Engineer: The target is the protein-export protein SecB from Nisaea.

Target sequence: MTDTETGNATDEAGNAINTFSMTVKAQYIKDLSFENPKAPWSLRADIRPEIEIGVDVRAERMADNVYEVILQLNVNGIHEGEKVFIVELAYAGVFQFENVRADQVEYVLMVECARLLFPFARQIIGQVTADGGYPPLHIQPIDFLGVFQKNELQRGENGGVDVAAIEPEGNA

Starting minibinder: NILLEIIFYIMRKYQNYEKGIDPSYLHAKFDFAYDEKTNKLYVKVKAGKGYDPDYFDKEEEFEFTL

Analyst: All the structures and binding effects discussed here are computed predictions, and none is a laboratory measurement.

Engineer: What does L26N do, on the binder's first strand?

Analyst: The variant is a better predicted binder and becomes the parent. Leu26 only grazes the target's Val24, Ala26 and Gln27, and Asn26 is similarly peripheral. Elsewhere, the binder's Gln15 gains a hydrogen bond to target Gln27, and its Lys19 settles against target Gln27 and Phe120, though some packing by binder Leu4, Phe8 and Phe30 is lost. A polar residue may suit this exposed edge better than a poorly buried leucine.

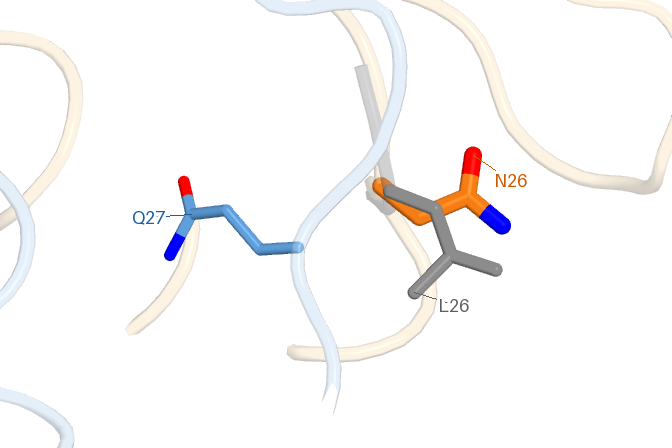
L26N near target Gln27, with the old side chain in gray, the new one in orange and target residues in blue. Only one of the repeated predictions is pictured each time, with dashes for its possible hydrogen bonds; the description keeps to bonds found in a majority of the models.

Engineer: What about A33E, further along that strand?

Analyst: Predicted binding is about the same, so the parent stays. Ala33 hardly reaches the target, whereas Glu33 rests on target Thr19. Meanwhile, binder Met11 loses contact with target Phe20. The added reach brings no net benefit.

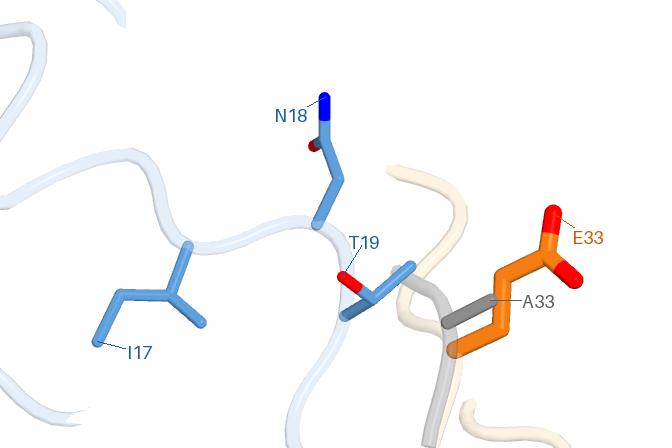
A33E beside target Ile17, Asn18 and Thr19.

Engineer: And N16K, in the binder's first helix?

Analyst: It makes no real difference to predicted binding and is not kept. Lys16 lies against target Pro119 just as Asn16 does, although the binder's pose shifts. A proline ring offers the new charge nothing to pair with.

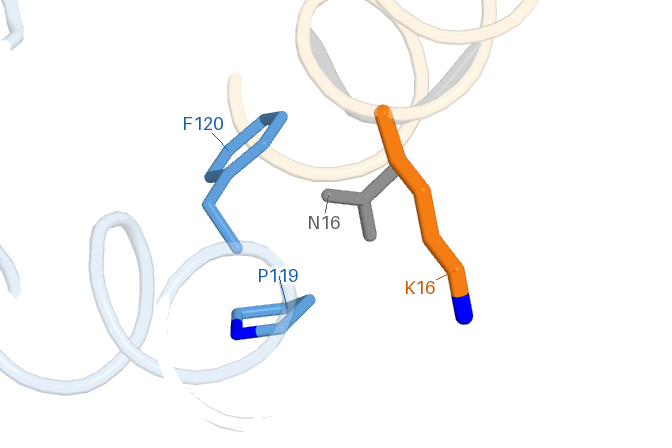
N16K with target Pro119 and Phe120.

Engineer: How does F32Q fare, on the first strand?

Analyst: It is predicted to diminish binding and is dropped. Like Phe32, Gln32 pairs its backbone with target Phe20 and packs against that residue. The contacts look alike, but a polar amide is probably a poorer neighbour for an aromatic ring than another hydrophobic group would be.

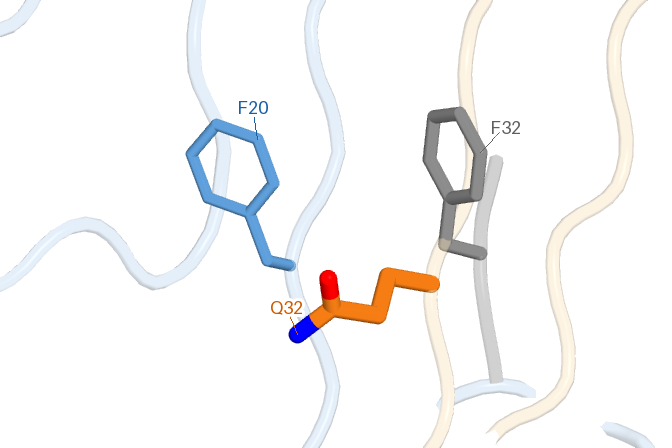
F32Q against target Phe20.

Engineer: Suppose F8Y in the helix is combined with E36F in the loop after the strand.

Analyst: That variant is a poorer predicted binder, so neither is retained. Phe8 sits among the target's Phe20, Met22, Val108 and Glu112, while Tyr8 keeps only Phe20 and Glu112. Phe36 touches target Asn18 but gives up the hydrogen bond Glu36 makes there. The pose moves, and binder Gln15 loses its bond to target Gln27. Either substitution could be responsible.

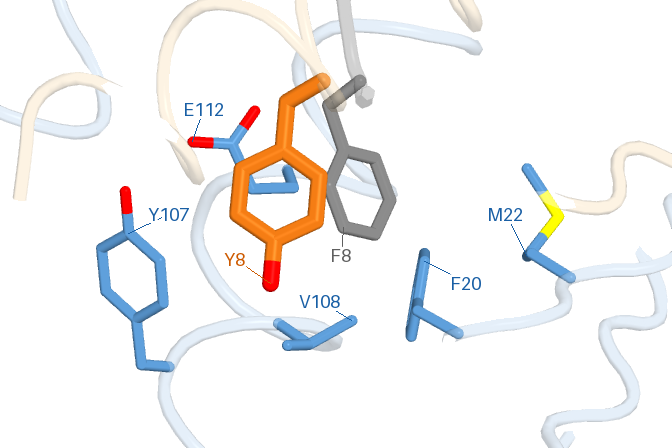
F8Y among target Phe20, Met22, Tyr107, Val108 and Glu112.

Engineer: Back at binder position 26, what happens with N26K?

Analyst: Predicted binding holds level, and Asn26 stays. Where asparagine only skims the target, Lys26 packs against target Gln27 and forms a hydrogen bond to it involving the backbone. However, binder Gln15 and Lys19 both lose hold of Gln27. This looks like an exchange of partners, and it fits the idea that the position accepts polar residues.

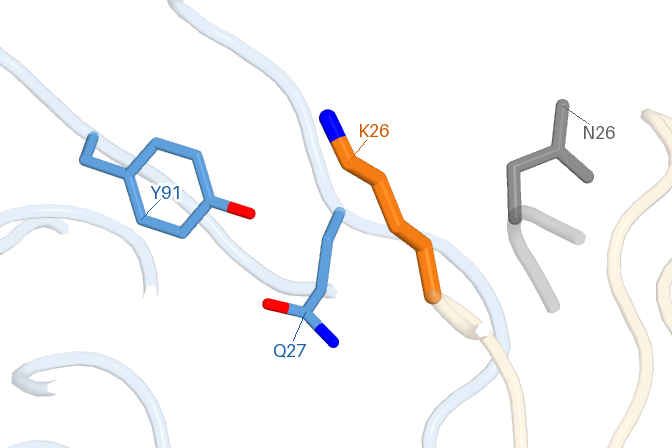
N26K near target Gln27 and Tyr91.

Engineer: What does Q15M do in the helix?

Analyst: It leaves predicted binding essentially unchanged and is not adopted here. Gln15 hydrogen-bonds to target Gln27, whereas Met15 lies on the target's hydrophobic Val24, Leu116 and Phe120. Binder Lys19 also parts from Gln27. The new nonpolar packing seems roughly to repay what is lost.

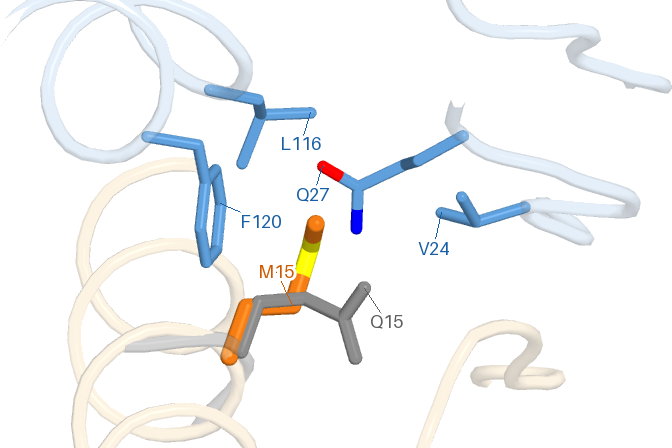
Q15M with target Val24, Gln27, Leu116 and Phe120.

Engineer: And K29N together with A33D, both on the first strand?

Analyst: The pair is predicted to diminish binding and is discarded. Lys29 rests on target Thr23, but in the variant's shifted pose Asn29 just brushes target Phe20 and Ser21. Asp33 makes no lasting contact, where Ala33 has only faint ones. Asparagine and aspartate both tend to be poor strand formers, which could unsettle the pairing with the target, but their effects cannot be separated.

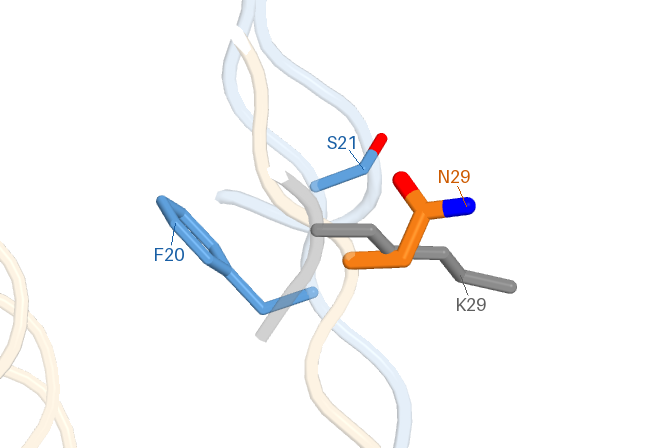
K29N near target Phe20 and Ser21, with the old binder superimposed on the new pose.

Engineer: What about N1D, at the binder's amino terminus?

Analyst: This is a comparable predicted binder, and the parent stands. Asn1 scarcely meets target Gln104, while Asp1 forms a salt bridge with target Arg101. An ion pair at a chain end is often mobile and exposed to water, which may be why it adds so little.

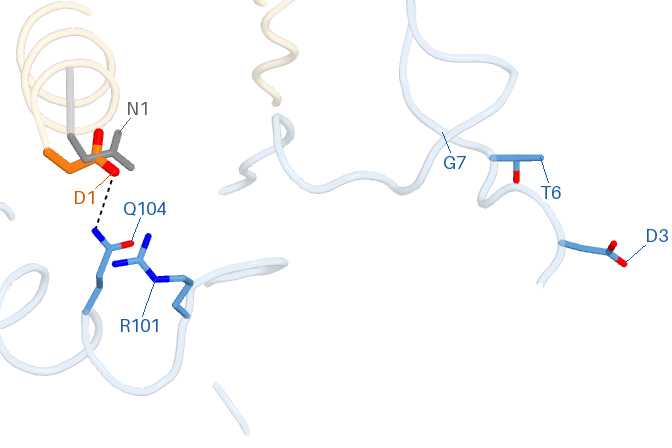
N1D near target Arg101 and Gln104.

Engineer: How does A28L turn out, on the first strand?

Analyst: It gives a poorer predicted binder, so alanine remains. Leu28 preserves Ala28's backbone hydrogen bond with target Val24, but the pose changes. Binder Ile7 and Phe8 both leave target Phe20, and Phe8 also leaves target Met22, while binder Leu4 and Ile7 move onto target Leu116. The bulkier side chain probably pushes the helix out of its seat.

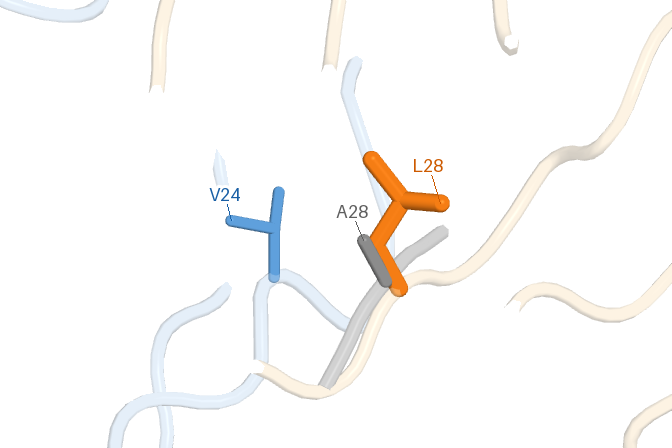
A28L beside target Val24.

Engineer: What follows from F30L with D31P, in the middle of that strand?

Analyst: Together they are predicted to diminish binding, and both are dropped. In the parent, Phe30 pairs backbones with target Met22, and Asp31 hydrogen-bonds to target Ser21. The variant has no reliable placement, so its contacts cannot be read. Proline lacks a backbone NH and distorts strands, making it a plausible cause, but the leucine may contribute too.

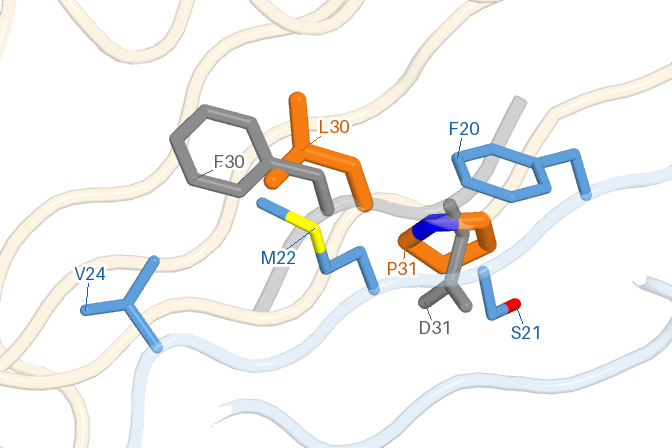
F30L and D31P by target Phe20, Ser21, Met22 and Val24, with the variant overlaid on the parent's pose.

Engineer: And the neighbouring pair, F32I with A33K?

Analyst: Predicted binding barely moves, and the parent is unchanged. Ile32 keeps both the backbone bond and the packing that Phe32 has with target Phe20. Lys33 reaches target Ile17, which alanine only grazes. Isoleucine is hydrophobic and comfortable in strands, so an aromatic ring appears dispensable here, at least alongside Lys33.

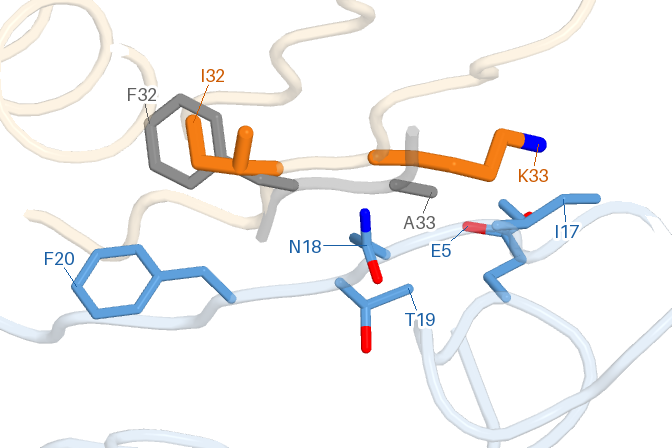
F32I and A33K with target Ile17, Asn18, Thr19 and Phe20.

Engineer: What does F8N do in the helix?

Analyst: The variant is a far poorer predicted binder and is rejected. Phe8 fills the space between the target's Phe20, Met22, Val108 and Glu112, and with Asn8 no dependable pose emerges. A small polar side chain would leave that largely hydrophobic patch unfilled. Since this substitution comes alone, it marks Phe8 as a likely anchor.

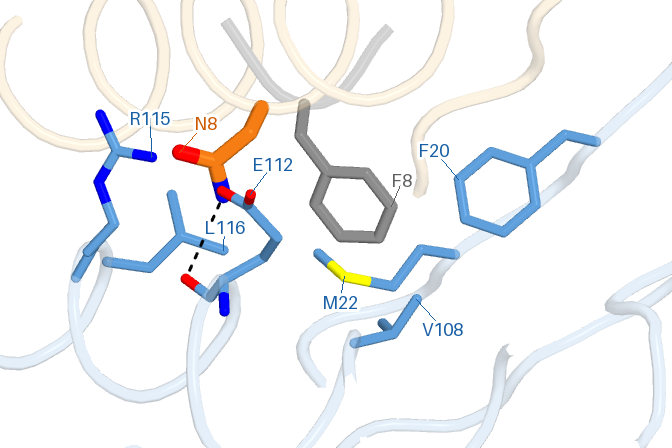
F8N amid target Phe20, Met22, Val108, Glu112 and Leu116.

Engineer: How about L3A with F8Y, both in that helix?

Analyst: They are predicted to diminish binding sharply, and neither is kept. Leu3 has no persistent target contact in the parent, while Phe8 occupies the patch just described. The variant cannot be placed with confidence. Both variants containing Tyr8 fare worse, suggesting that its hydroxyl fits badly, but tyrosine never appears there alone, and Leu3 could matter to the binder's own fold.

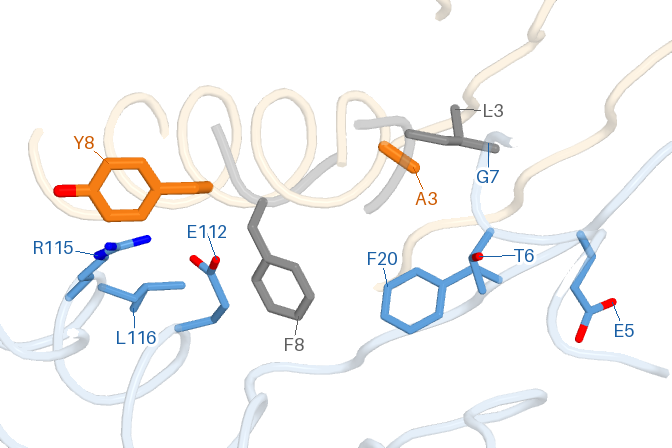
L3A and F8Y with target Phe20, Glu112, Arg115 and Leu116, the variant superimposed on the parent's pose.

Engineer: What happens with Y34L, toward the end of the first strand?

Analyst: The result is a similar predicted binder, so tyrosine stays. Tyr34 and Leu34 make the same backbone hydrogen bond with target Asn18. That bond does not need a particular side chain, which probably explains the tolerance.

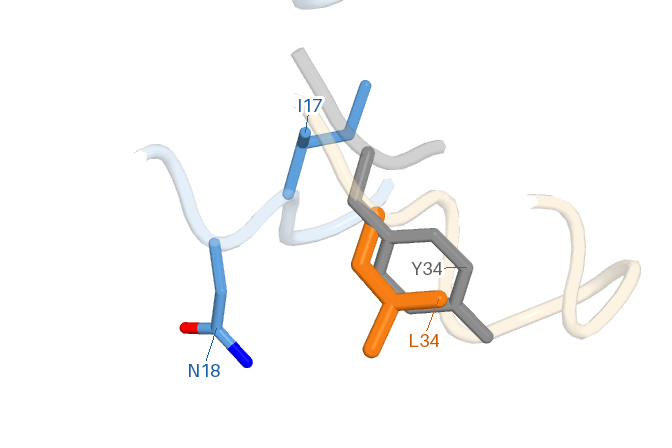
Y34L next to target Ile17 and Asn18.

Engineer: And F32W, on the same strand?

Analyst: Tryptophan is predicted to diminish binding and is not retained. Trp32 keeps Phe32's backbone bond and packing with target Phe20, but binder Gln15 loses its hydrogen bond to target Gln27. The local contacts do not explain the decline. With glutamine also poorer and isoleucine tolerated, the site seems to prefer a hydrophobic residue no larger than phenylalanine.

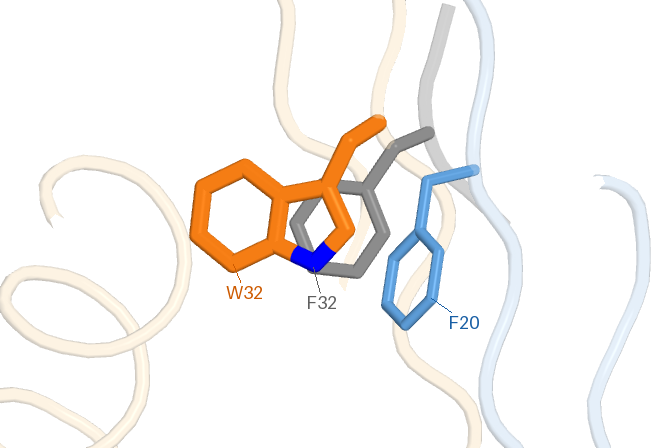
F32W against target Phe20.

Engineer: What about D35N, where that strand ends?

Analyst: It has no clear effect on predicted binding, and the parent stays. Asp35 leans on target Ile17, whereas Asn35 only brushes target Ala16. Neither that contact nor the negative charge appears to count for much.

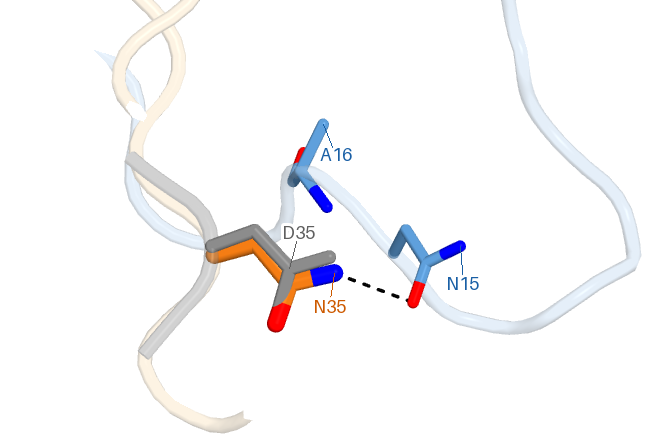
D35N near target Asn15 and Ala16, with the old binder overlaid on the new pose.

Engineer: How does I7Y fare in the helix?

Analyst: It is predicted to boost binding, and this variant, carrying L26N and I7Y, becomes the parent. Ile7 and Tyr7 both pack against target Phe20, so no new partner accounts for the gain. A broad aromatic ring may simply cover that phenylalanine better than a branched aliphatic side chain does.

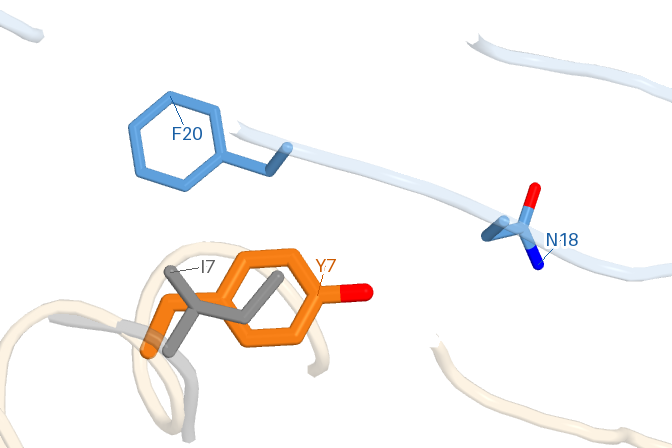
I7Y beside target Asn18 and Phe20.

Engineer: What do M11A and Q15M do together, a helical turn apart?

Analyst: They make a better predicted binder, and both are carried forward. Met11 packs on target Met22, which Ala11 hardly reaches. Met15 trades Gln15's hydrogen bond to target Gln27 and contact with target Phe120 for packing on target Val24 and Leu116. Binder Phe30 now meets Met22, and binder Tyr7 hydrogen-bonds to target Asn18. Shrinking residue 11 may make room for its neighbours. Still, Q15M alone is neutral in the earlier parent, which lacks Tyr7, and M11A never appears alone, so neither earns separate credit.

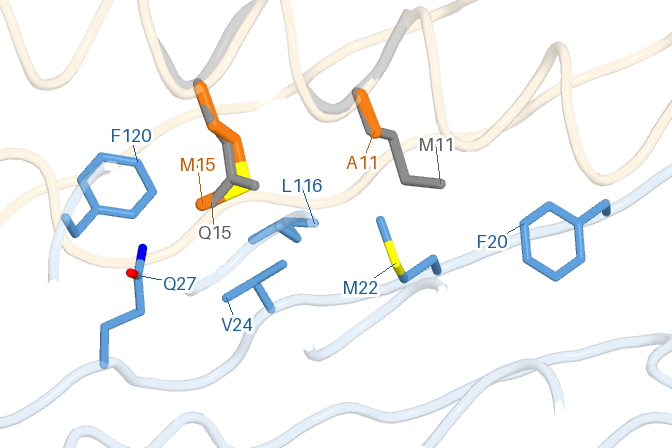
M11A and Q15M with target Phe20, Met22, Val24, Gln27, Leu116 and Phe120.

Engineer: Which design is best overall?

Analyst: That last variant, with I7Y, M11A, Q15M and L26N. It is a far better predicted binder than the starting design, and its interface is modelled with confidence.

Final sequence: NILLEIYFYIARKYMNYEKGIDPSYNHAKFDFAYDEKTNKLYVKVKAGKGYDPDYFDKEEEFEFTL

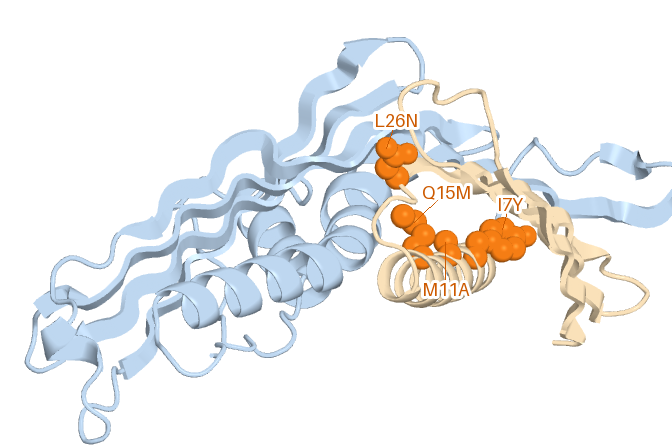
The whole final complex, with the target in pale blue, the binder in pale orange and side chains that differ from the start as orange spheres.

Engineer: So what does this target want from a binder?

Analyst: The predictions favor a strand paired along the target's own strand, with a helix covering the adjacent hydrophobic surface. Binder Ala28, Phe30, Phe32 and Tyr34 make backbone hydrogen bonds with target Val24, Met22, Phe20 and Asn18, respectively. That strand does best with a small residue at 28, a moderately sized hydrophobic one at 32 and a polar one at 26.

On the binder's helix, the predictions favor phenylalanine at 8, tyrosine at 7 against target Phe20, and alanine at 11 combined with methionine at 15, which reaches target Val24 and Leu116. Binder Leu4 adds hydrophobic packing, and binder Arg12 forms a salt bridge with target Glu112, although no variant probes either. Binder positions 1, 16, 34 and 35 tolerate the substitutions tried, as does glutamate at 33, without a predicted gain.

The predictions argue against a small polar residue at binder position 8, leucine at 28, and glutamine or tryptophan at 32. Less certainly, because these come only in pairs, they also disfavor tyrosine at 8 and the introduction of proline or other poor strand formers into the middle of the pairing strand.